The target is a bacterial DUF1858 domain-containing protein.

Target sequence: MTVLEVIHRHRKTETVFRKYDEQAGVCICCQALFETLEEVAGKYNLSLEGLLLELEAVASPVHPV

Starting antibody Fv, numbered sequentially along each chain: VH: QVQLVQSGAEVKKPGSSVKVSCKASGYIVWLGVYSWVRQAPGQGLEYLGYIVPYWGMTNYNEKFKGRVTITADKSTSTAYMELSSLRSEDTAVYYCARTEMDWETDEEINVWGQGTMVTVSS VL: DVVMTQSPLSLPVTLGQPASISCRSSQSLLASDGYNRLNWFQQRPGQSPRRLIYKGSNRASGVPDRFSGSGSGTDFTLKISRVEAEDVGVYYCMQTIGGRWTFGQGTKLEIK

Modelled complex:
């Protein structure tokens, strides 16, 4: 799942990427919007497990409608 | 049921600029990517660049470095492509396309405008 | 730069017969999420392009089930199980890595 797809499904996840921008040294949404979470973690030396946990914490269950 | 309507055909002289508009109408999901493509007569499709208006993120094909500018106006749901320093080789139909996810179906939606003929002649 | 190569470039087909179009990429289009960044488009004479297939094998809404996409990585195929008169046009593959697009040369499908 790409950064764009994650934010599309759960808008509040944008705030998690903003937190990680400082560690990444870039705006993740500006630079890596079409990259997968795994690619982002590897490219910017982020913890994939930590990123996923924080994304899950702000993502509610999928909201149909 | 998103529709993209582009501005009308243009005839330009070499060295001038053209700005093509692409207005989205109908039901619009809040995240979308506007891509621009051209097609010279009898030729294939050629990518120019994109904009993601929500972040203002752009990308341009290096072939057109410095000649293409893509902008958007979120309040009118309109994307623009401007090509400067026109040459006869820039004679083509210019298309805009919008890609978005339909959050109800989780399906990727891709819609194209009708095209804008730009003719560059002396 | 990703290079997209289609074959054949001209494809005459008898009505009701199958058609197959090949697309090869100079780089793998398979991302770590398991999806291929590969689309197929149809352009009928005088019309804008229309997407048939996205992510390598997903049929776009409203596209007849006689169209199918297969392949992964660098080699992809578009199949039409039974060609109809309305299928005349030019078919393009396109890669979408990084949101940037690269089209193949196009394959012109004609009825014999």
């Amino acid at each position: 799942m790409t950064v764009l797809e994650v934010i599309h499904r759960h808008r509040k996840t944008e705030t998690v990427f903003r937190k990680y921008d400082e560690q990444a040294g870039v705006c993740i949404c500006c630079q890596a919007l079409f990259e997968t979470l795994e690619e982002v973690a590897g490219k910017y030396n982020l913890s994939l497990e930590g990123l996923l946990l924080e994304l899950e914490a702000v993502a509610s269950p999928v909201h149909p409608v | 049921q998103v529709q993209l309507v582009q501005s009308g055909a243009e005839v330009k002289k070499p060295g001038s600029s053209v700005k093509v508009s692409c207005k989205a109408s109908g039901y619009i999901v809040w995240l979308g990517v506007y891509s621009w493509v051209r097609q010279a007569p009898g030729q294939g499709l050629e990518y120019l660049g994109y904009i993601v208006p929500y972040w203002g993120m752009t990308n341009y094909n290096e072939k057109f470095k410095g000649r293409v500018t893509i902008t958007a106006d979120k309040s009118t749901s309109t994307a623009y492509m401007e090509l400067s320093s026109l040459r006869s080789e820039d004679t083509a139909v210019y298309y805009c396309a919008r890609t978005e996810m339909d959050w109800e179906t989780d399906e990727e939606i891709n819609v194209w405008g009708q095209g804008t003929m730009v003719t560059v002649s002396s | 730069d990703v290079v997209m190569t289609q074959s054949p470039l001209s494809l005459p087909v008898t009505l009701g017969q199958p058609a197959s179009i090949s697309c090869r990429s100079s780089q793998s289009l398979l991302a770590s999420d398991g999806y291929n960044r590969l689309n197929w488009f149809q352009q009928r004479p005088g019309q804008s392009p229309r997407r048939l297939i996205y992510k390598g094998s997903n049929r776009a809404s409203g596209v007849p089930d006689r169209f199918s996409g297969s392949g992964s990585g660098t080699d992809f195929t578009l199949k039409i199980s039974r060609v109809e008169a309305e299928d005349v046009g030019v078919y393009y593959c396109m890669q979408t890595i990084g949101g940037r697009w690269t089209f193949g040369q196009g394959t012109k499908l004609e009825i014999k």

Every structure and outcome here comes from computation, not from a laboratory measurement.

Design 1 mutates G to I at light-chain position 98, where glycine grazes target F34. Might this variant be expected to bind more poorly than the starting baseline?

Prediction: Yes, poorer binding is expected. No reliable pose emerges, so contacts cannot explain why.

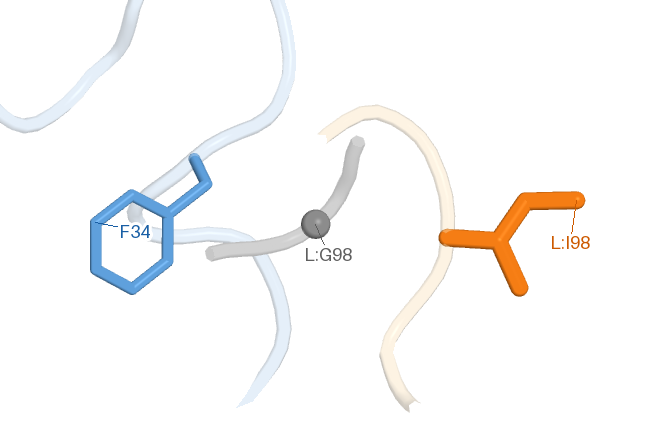
Light-chain G to I at position 98, overlaid on the baseline pose, with the old residue gray, the new one orange and target F34 blue. These views use one predicted model apiece and draw its polar contacts as dashes; the text follows the consensus of the predictions, so the two can differ.

Design 2 combines W to S at heavy-chain position 103 with D to N at light-chain position 33. The tryptophan brushes target H8; the aspartate rests against target T36, near the like-charged E5. If built, would it beat the baseline?

Prediction: Probably not; it would fall short. Its pose is uncertain, and neither mutation can be blamed alone.

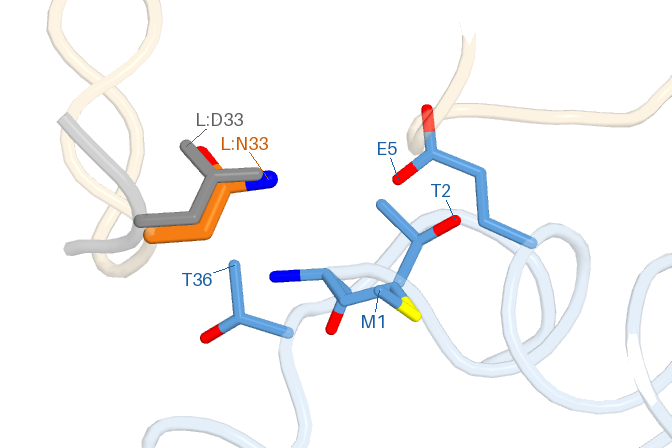
Light-chain D to N at position 33, overlaid on the baseline pose, with target M1, T2, E5 and T36.

Design 3 mutates G to E at light-chain position 99, which lightly touches target F34. Does this improve binding, or is it a liability?

Prediction: It is a large predicted liability. No dependable pose is available, but a charge beside hydrophobic F34 may be costly.

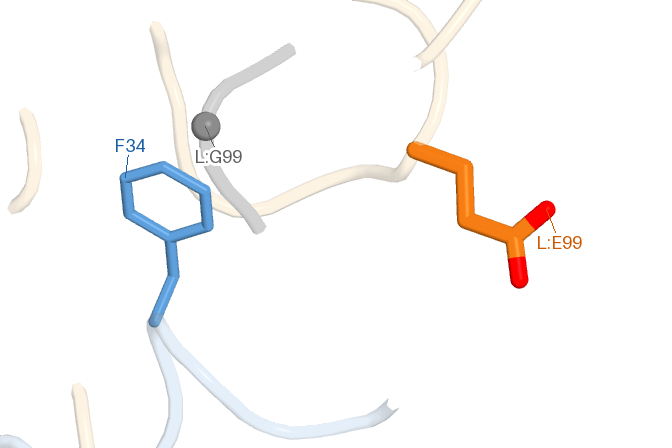
Light-chain G to E at position 99, overlaid on the baseline pose, with target F34.

Design 4 mutates W to D at heavy-chain position 30, where tryptophan lies against target I7 and R11. Might poorer binding be expected?

Prediction: No; it should bind far better, and it becomes the baseline. D30 forms a salt bridge with target R11, while heavy-chain L31 trades contact with target L4 for R11. Pairing the arginine's charge probably outweighs the lost packing.

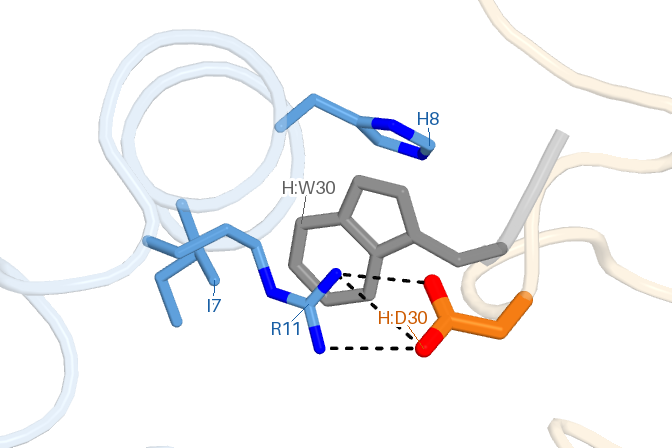
Heavy-chain W to D at position 30, with target I7, H8 and R11.

Design 5 mutates W to I at heavy-chain position 55. The tryptophan contacts target L4, I7, E14, C29 and L33, and hydrogen-bonds to E14. Would this variant outdo the baseline?

Prediction: Probably not; it would fall far short. I55 only skims target E14 and C29. Heavy-chain L31 regains target L4, but heavy-chain V52 loses target F34 and light-chain S32 loses target E38. Isoleucine seems unable to span this patch.

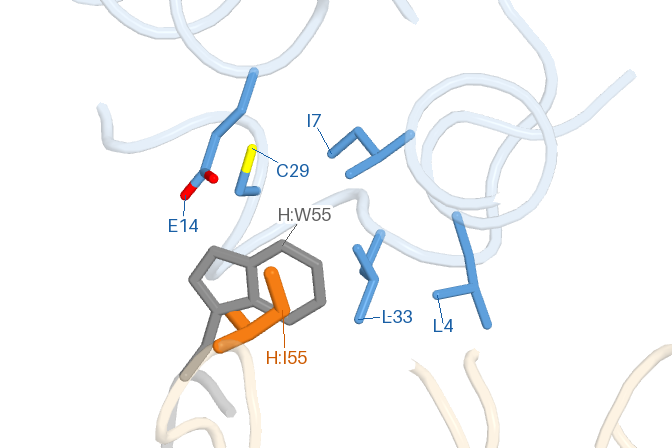
Heavy-chain W to I at position 55, with target L4, I7, E14, C29 and L33.

Design 6 mutates that same residue, W to F at heavy-chain position 55. Does this help binding or hinder it?

Prediction: It should help, and the design becomes the baseline. F55 keeps target I7, E14, C29 and L33, giving up L4 and the hydrogen bond. Heavy-chain E108 now sits near the like-charged target E5. An aromatic face apparently matters more than the hydrogen bond, though the contacts do not explain phenylalanine's advantage.

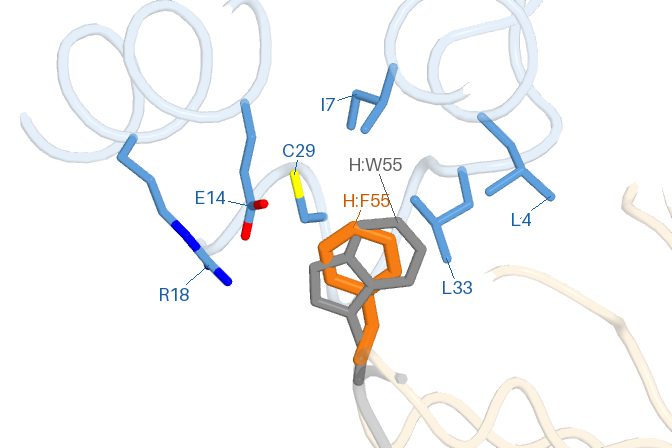
Heavy-chain W to F at position 55, with target L4, I7, E14, R18, C29 and L33.

Design 7 makes two heavy-chain mutations, M to V at position 57 and W to V at position 103. The methionine contacts target C30, Q31 and L33; the tryptophan grazes target H8. Might binding be expected to suffer?

Prediction: No; it should improve, and both mutations join the baseline. V57 keeps target C30 and L33, and V103 settles against target H8 and R9. Heavy-chain V29 and L31 gain target H8 and L4, respectively. Smaller side chains may allow a closer fit, but neither mutation earns sole credit.

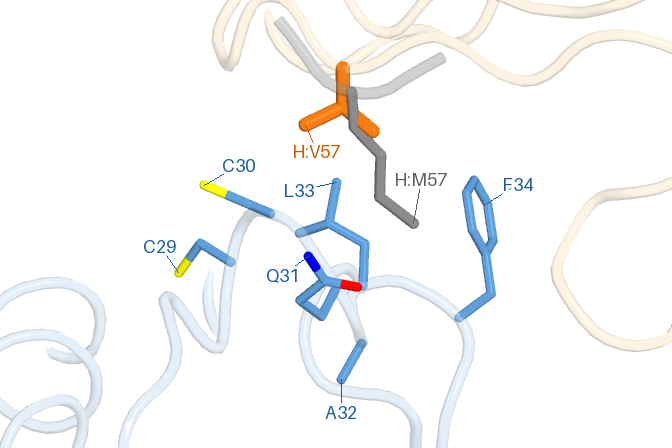
Heavy-chain M to V at position 57, with target C29 through F34.

Design 8 mutates G to H at position 32 and F to E at position 55, both heavy-chain. The glycine has no lasting target contact; the phenylalanine covers target I7, E14, C29 and L33. If made, would it beat the baseline?

Prediction: Probably not; it would trail badly. H32 finds no steady partner, and E55 touches target L33 but sits near the negative E14. Heavy-chain V29 and V57 lose target H8 and L33, respectively. Repulsion and lost packing are plausible causes, although the mutations are not tested separately.

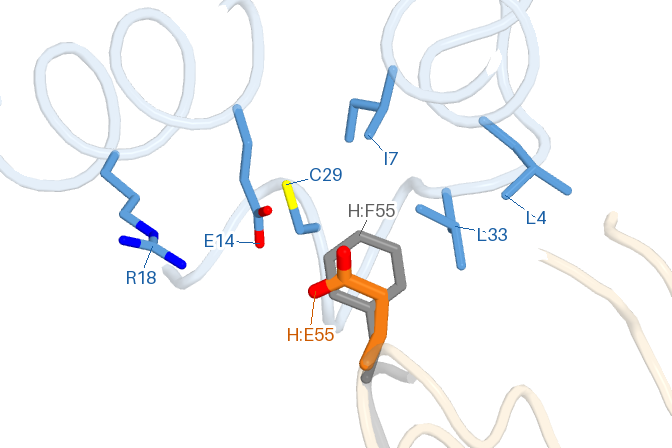
Heavy-chain F to E at position 55, with target L4, I7, E14, R18, C29 and L33.

Design 9 mutates D to R at light-chain position 33. The aspartate hydrogen-bonds to the target M1 backbone, touches T36 and lies near E5. Is this an improvement or a liability?

Prediction: Neither; it should be neutral. R33 makes no steady contact, and light-chain S32 loses target T36 and E38. In possible compensation, light-chain Y35 meets target T2, while light-chain R37 forms a salt bridge with target E39 and a hydrogen bond to the F34 backbone. The baseline stays.

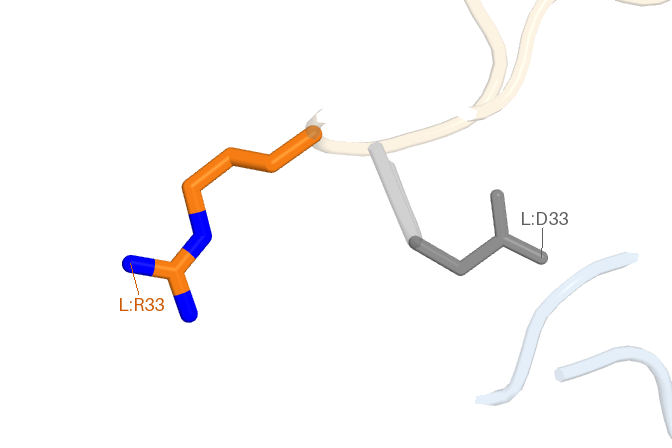
Light-chain D to R at position 33, with the baseline overlaid on the new pose and no target residue close enough to draw.

Design 10 mutates L to F at heavy-chain position 31, which nestles against target L4, I7, H8 and R11. Might weaker binding be expected?

Prediction: No; binding should be similar, and the baseline stands. F31 keeps the same partners, suggesting room for a ring, although heavy-chain F55 loses target E14 and light-chain K55 loses its salt bridge to target E5.

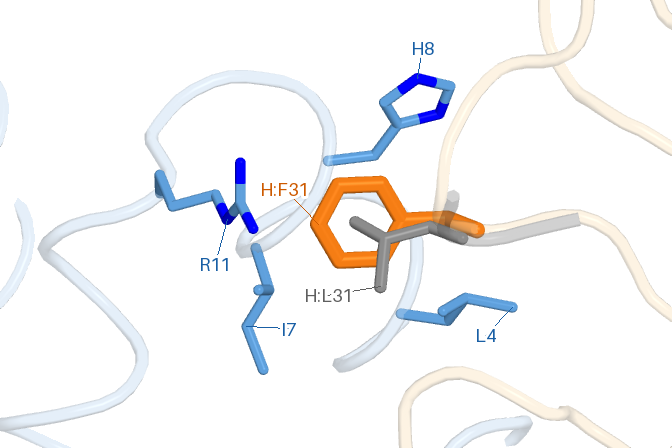
Heavy-chain L to F at position 31, with target L4, I7, H8 and R11.

Design 11 mutates the same leucine, L to I at heavy-chain position 31. Would it outperform the baseline?

Prediction: Probably not; they would be even, so leucine stays. I31 holds the same contacts, while heavy-chain V57 loses target C30. The site seems to accept varied hydrophobic shapes.

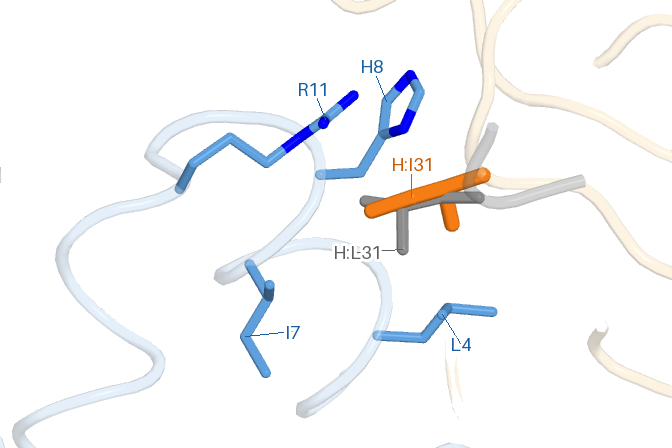
Heavy-chain L to I at position 31, with target L4, I7, H8 and R11.

Design 12 mutates A to L at light-chain position 31, where alanine just reaches target T36 and E39. Does binding gain or lose?

Prediction: Neither is expected, and alanine stays. The leucine rests against target T36, a contact perhaps too peripheral to matter.

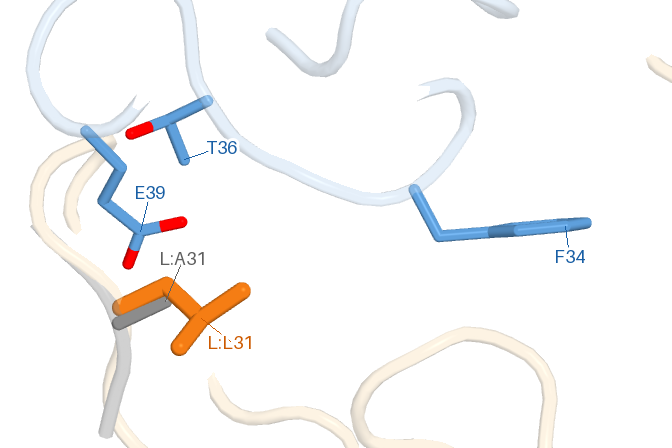
Light-chain A to L at position 31, with target F34, T36 and E39.

Design 13 mutates V to I at heavy-chain position 29, which contacts target H8. Might it be expected to bind less well?

Prediction: No; binding should be comparable, and valine stays. I29 still meets H8, so the extra carbon apparently adds little.

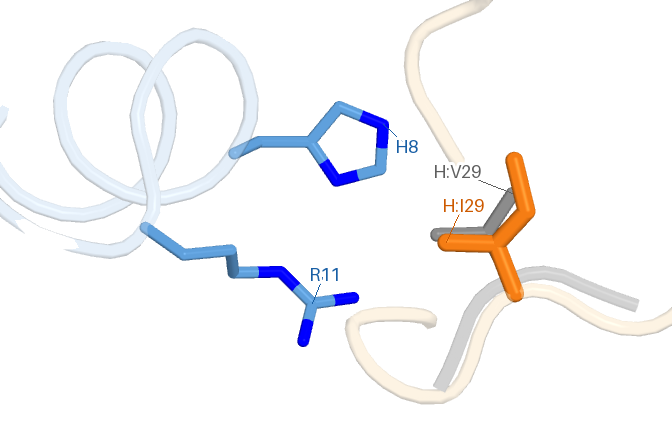
Heavy-chain V to I at position 29, with target H8 and R11.

Design 14 mutates V to E at heavy-chain position 103, where valine leans on target H8 and R9. If built, would it surpass the baseline?

Prediction: Probably not; they would be level, and the baseline holds. E103 only brushes target H8 and R11, forming no salt bridge. The valine's packing therefore seems dispensable.

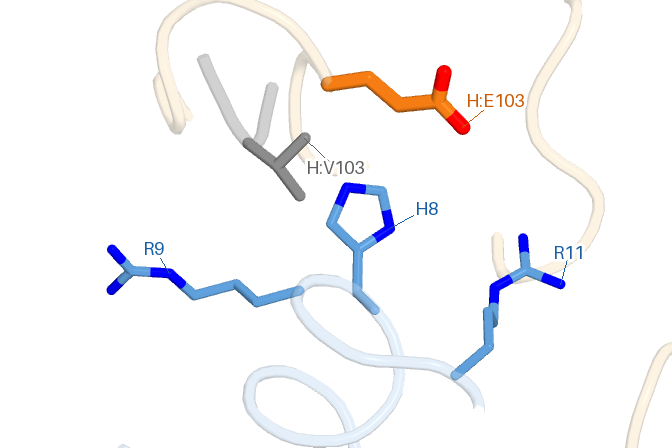
Heavy-chain V to E at position 103, with target H8, R9 and R11.

Design 15 mutates G to W at light-chain position 99, where glycine skims target F34. Is this a benefit or a liability?

Prediction: Neither; it should be neutral, and glycine stays. W99 lies against F34. Since bulk is tolerated, glutamate's earlier penalty more likely reflects charge than size, though the baselines differ.

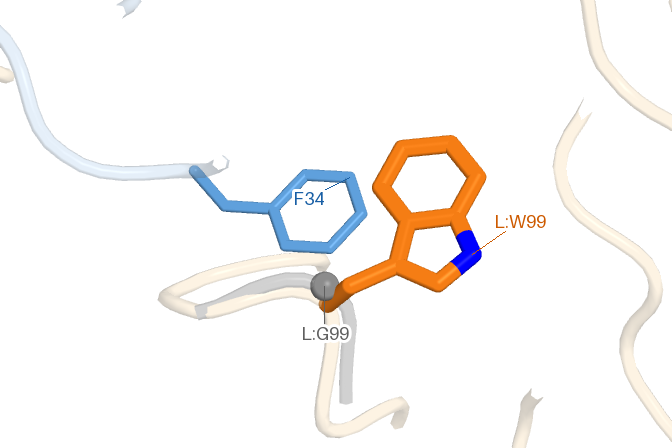
Light-chain G to W at position 99, with target F34.

Design 16 makes two heavy-chain mutations, F to I at position 55 and M to T at position 101. The phenylalanine contacts target I7, E14, C29 and L33; the methionine contacts target E5, H8 and R9. Might poorer binding be expected?

Prediction: Yes, far poorer binding is expected. I55 retains only target L33, and T101 scarcely reaches target E5 and H8. Heavy-chain D30 and L31 lose target R11, though heavy-chain Y54 gains it. The result echoes the earlier isoleucine at position 55, but either mutation may contribute.

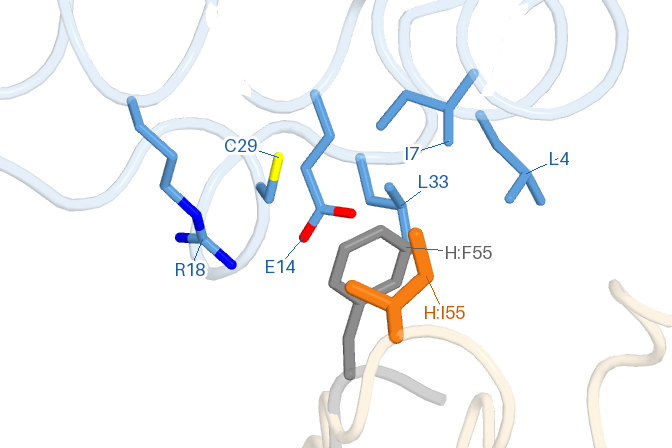
Heavy-chain F to I at position 55, with target L4, I7, E14, R18, C29 and L33.

Design 7 is the best overall and is predicted to bind far better than the start. Its mutations are all heavy-chain: W to D at position 30, W to F at position 55, M to V at position 57 and W to V at position 103.

Final sequence: VH: QVQLVQSGAEVKKPGSSVKVSCKASGYIVDLGVYSWVRQAPGQGLEYLGYIVPYFGVTNYNEKFKGRVTITADKSTSTAYMELSSLRSEDTAVYYCARTEMDVETDEEINVWGQGTMVTVSS VL: DVVMTQSPLSLPVTLGQPASISCRSSQSLLASDGYNRLNWFQQRPGQSPRRLIYKGSNRASGVPDRFSGSGSGTDFTLKISRVEAEDVGVYYCMQTIGGRWTFGQGTKLEIK

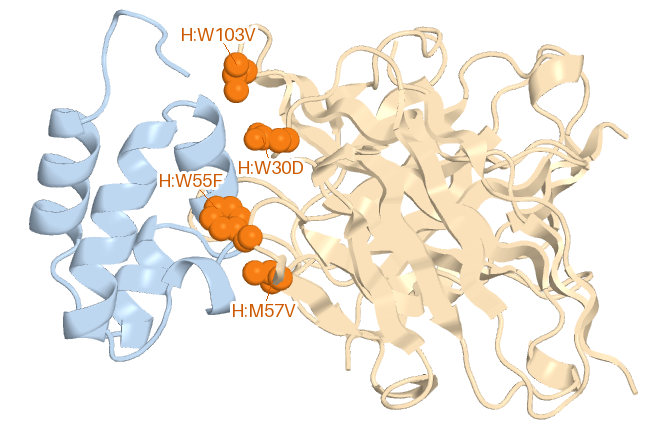
The final complex, with the target pale blue, the binder pale orange and side chains that differ from the start as orange spheres.

Against this target, the predictions favor an acidic residue at heavy-chain position 30 to pair with target R11, and an aromatic ring, preferably phenylalanine, at heavy-chain position 55 over target I7, E14, C29 and L33. Heavy-chain position 31 accepts leucine, isoleucine or phenylalanine. Valines at heavy-chain positions 57 and 103 are favored together, though 103 also tolerates glutamate.

Around these, the modelled interface places heavy-chain V33, Y50 and V52 on target F34 and heavy-chain M101 on target E5, H8 and R9. Salt bridges link heavy-chain D106 to target R9 and light-chain K55 to target E5. None of these supporting residues is tested alone.

The predictions argue against isoleucine, and probably glutamate, at heavy-chain position 55. Beside target F34, they disfavor isoleucine at light-chain position 98 and glutamate at light-chain position 99.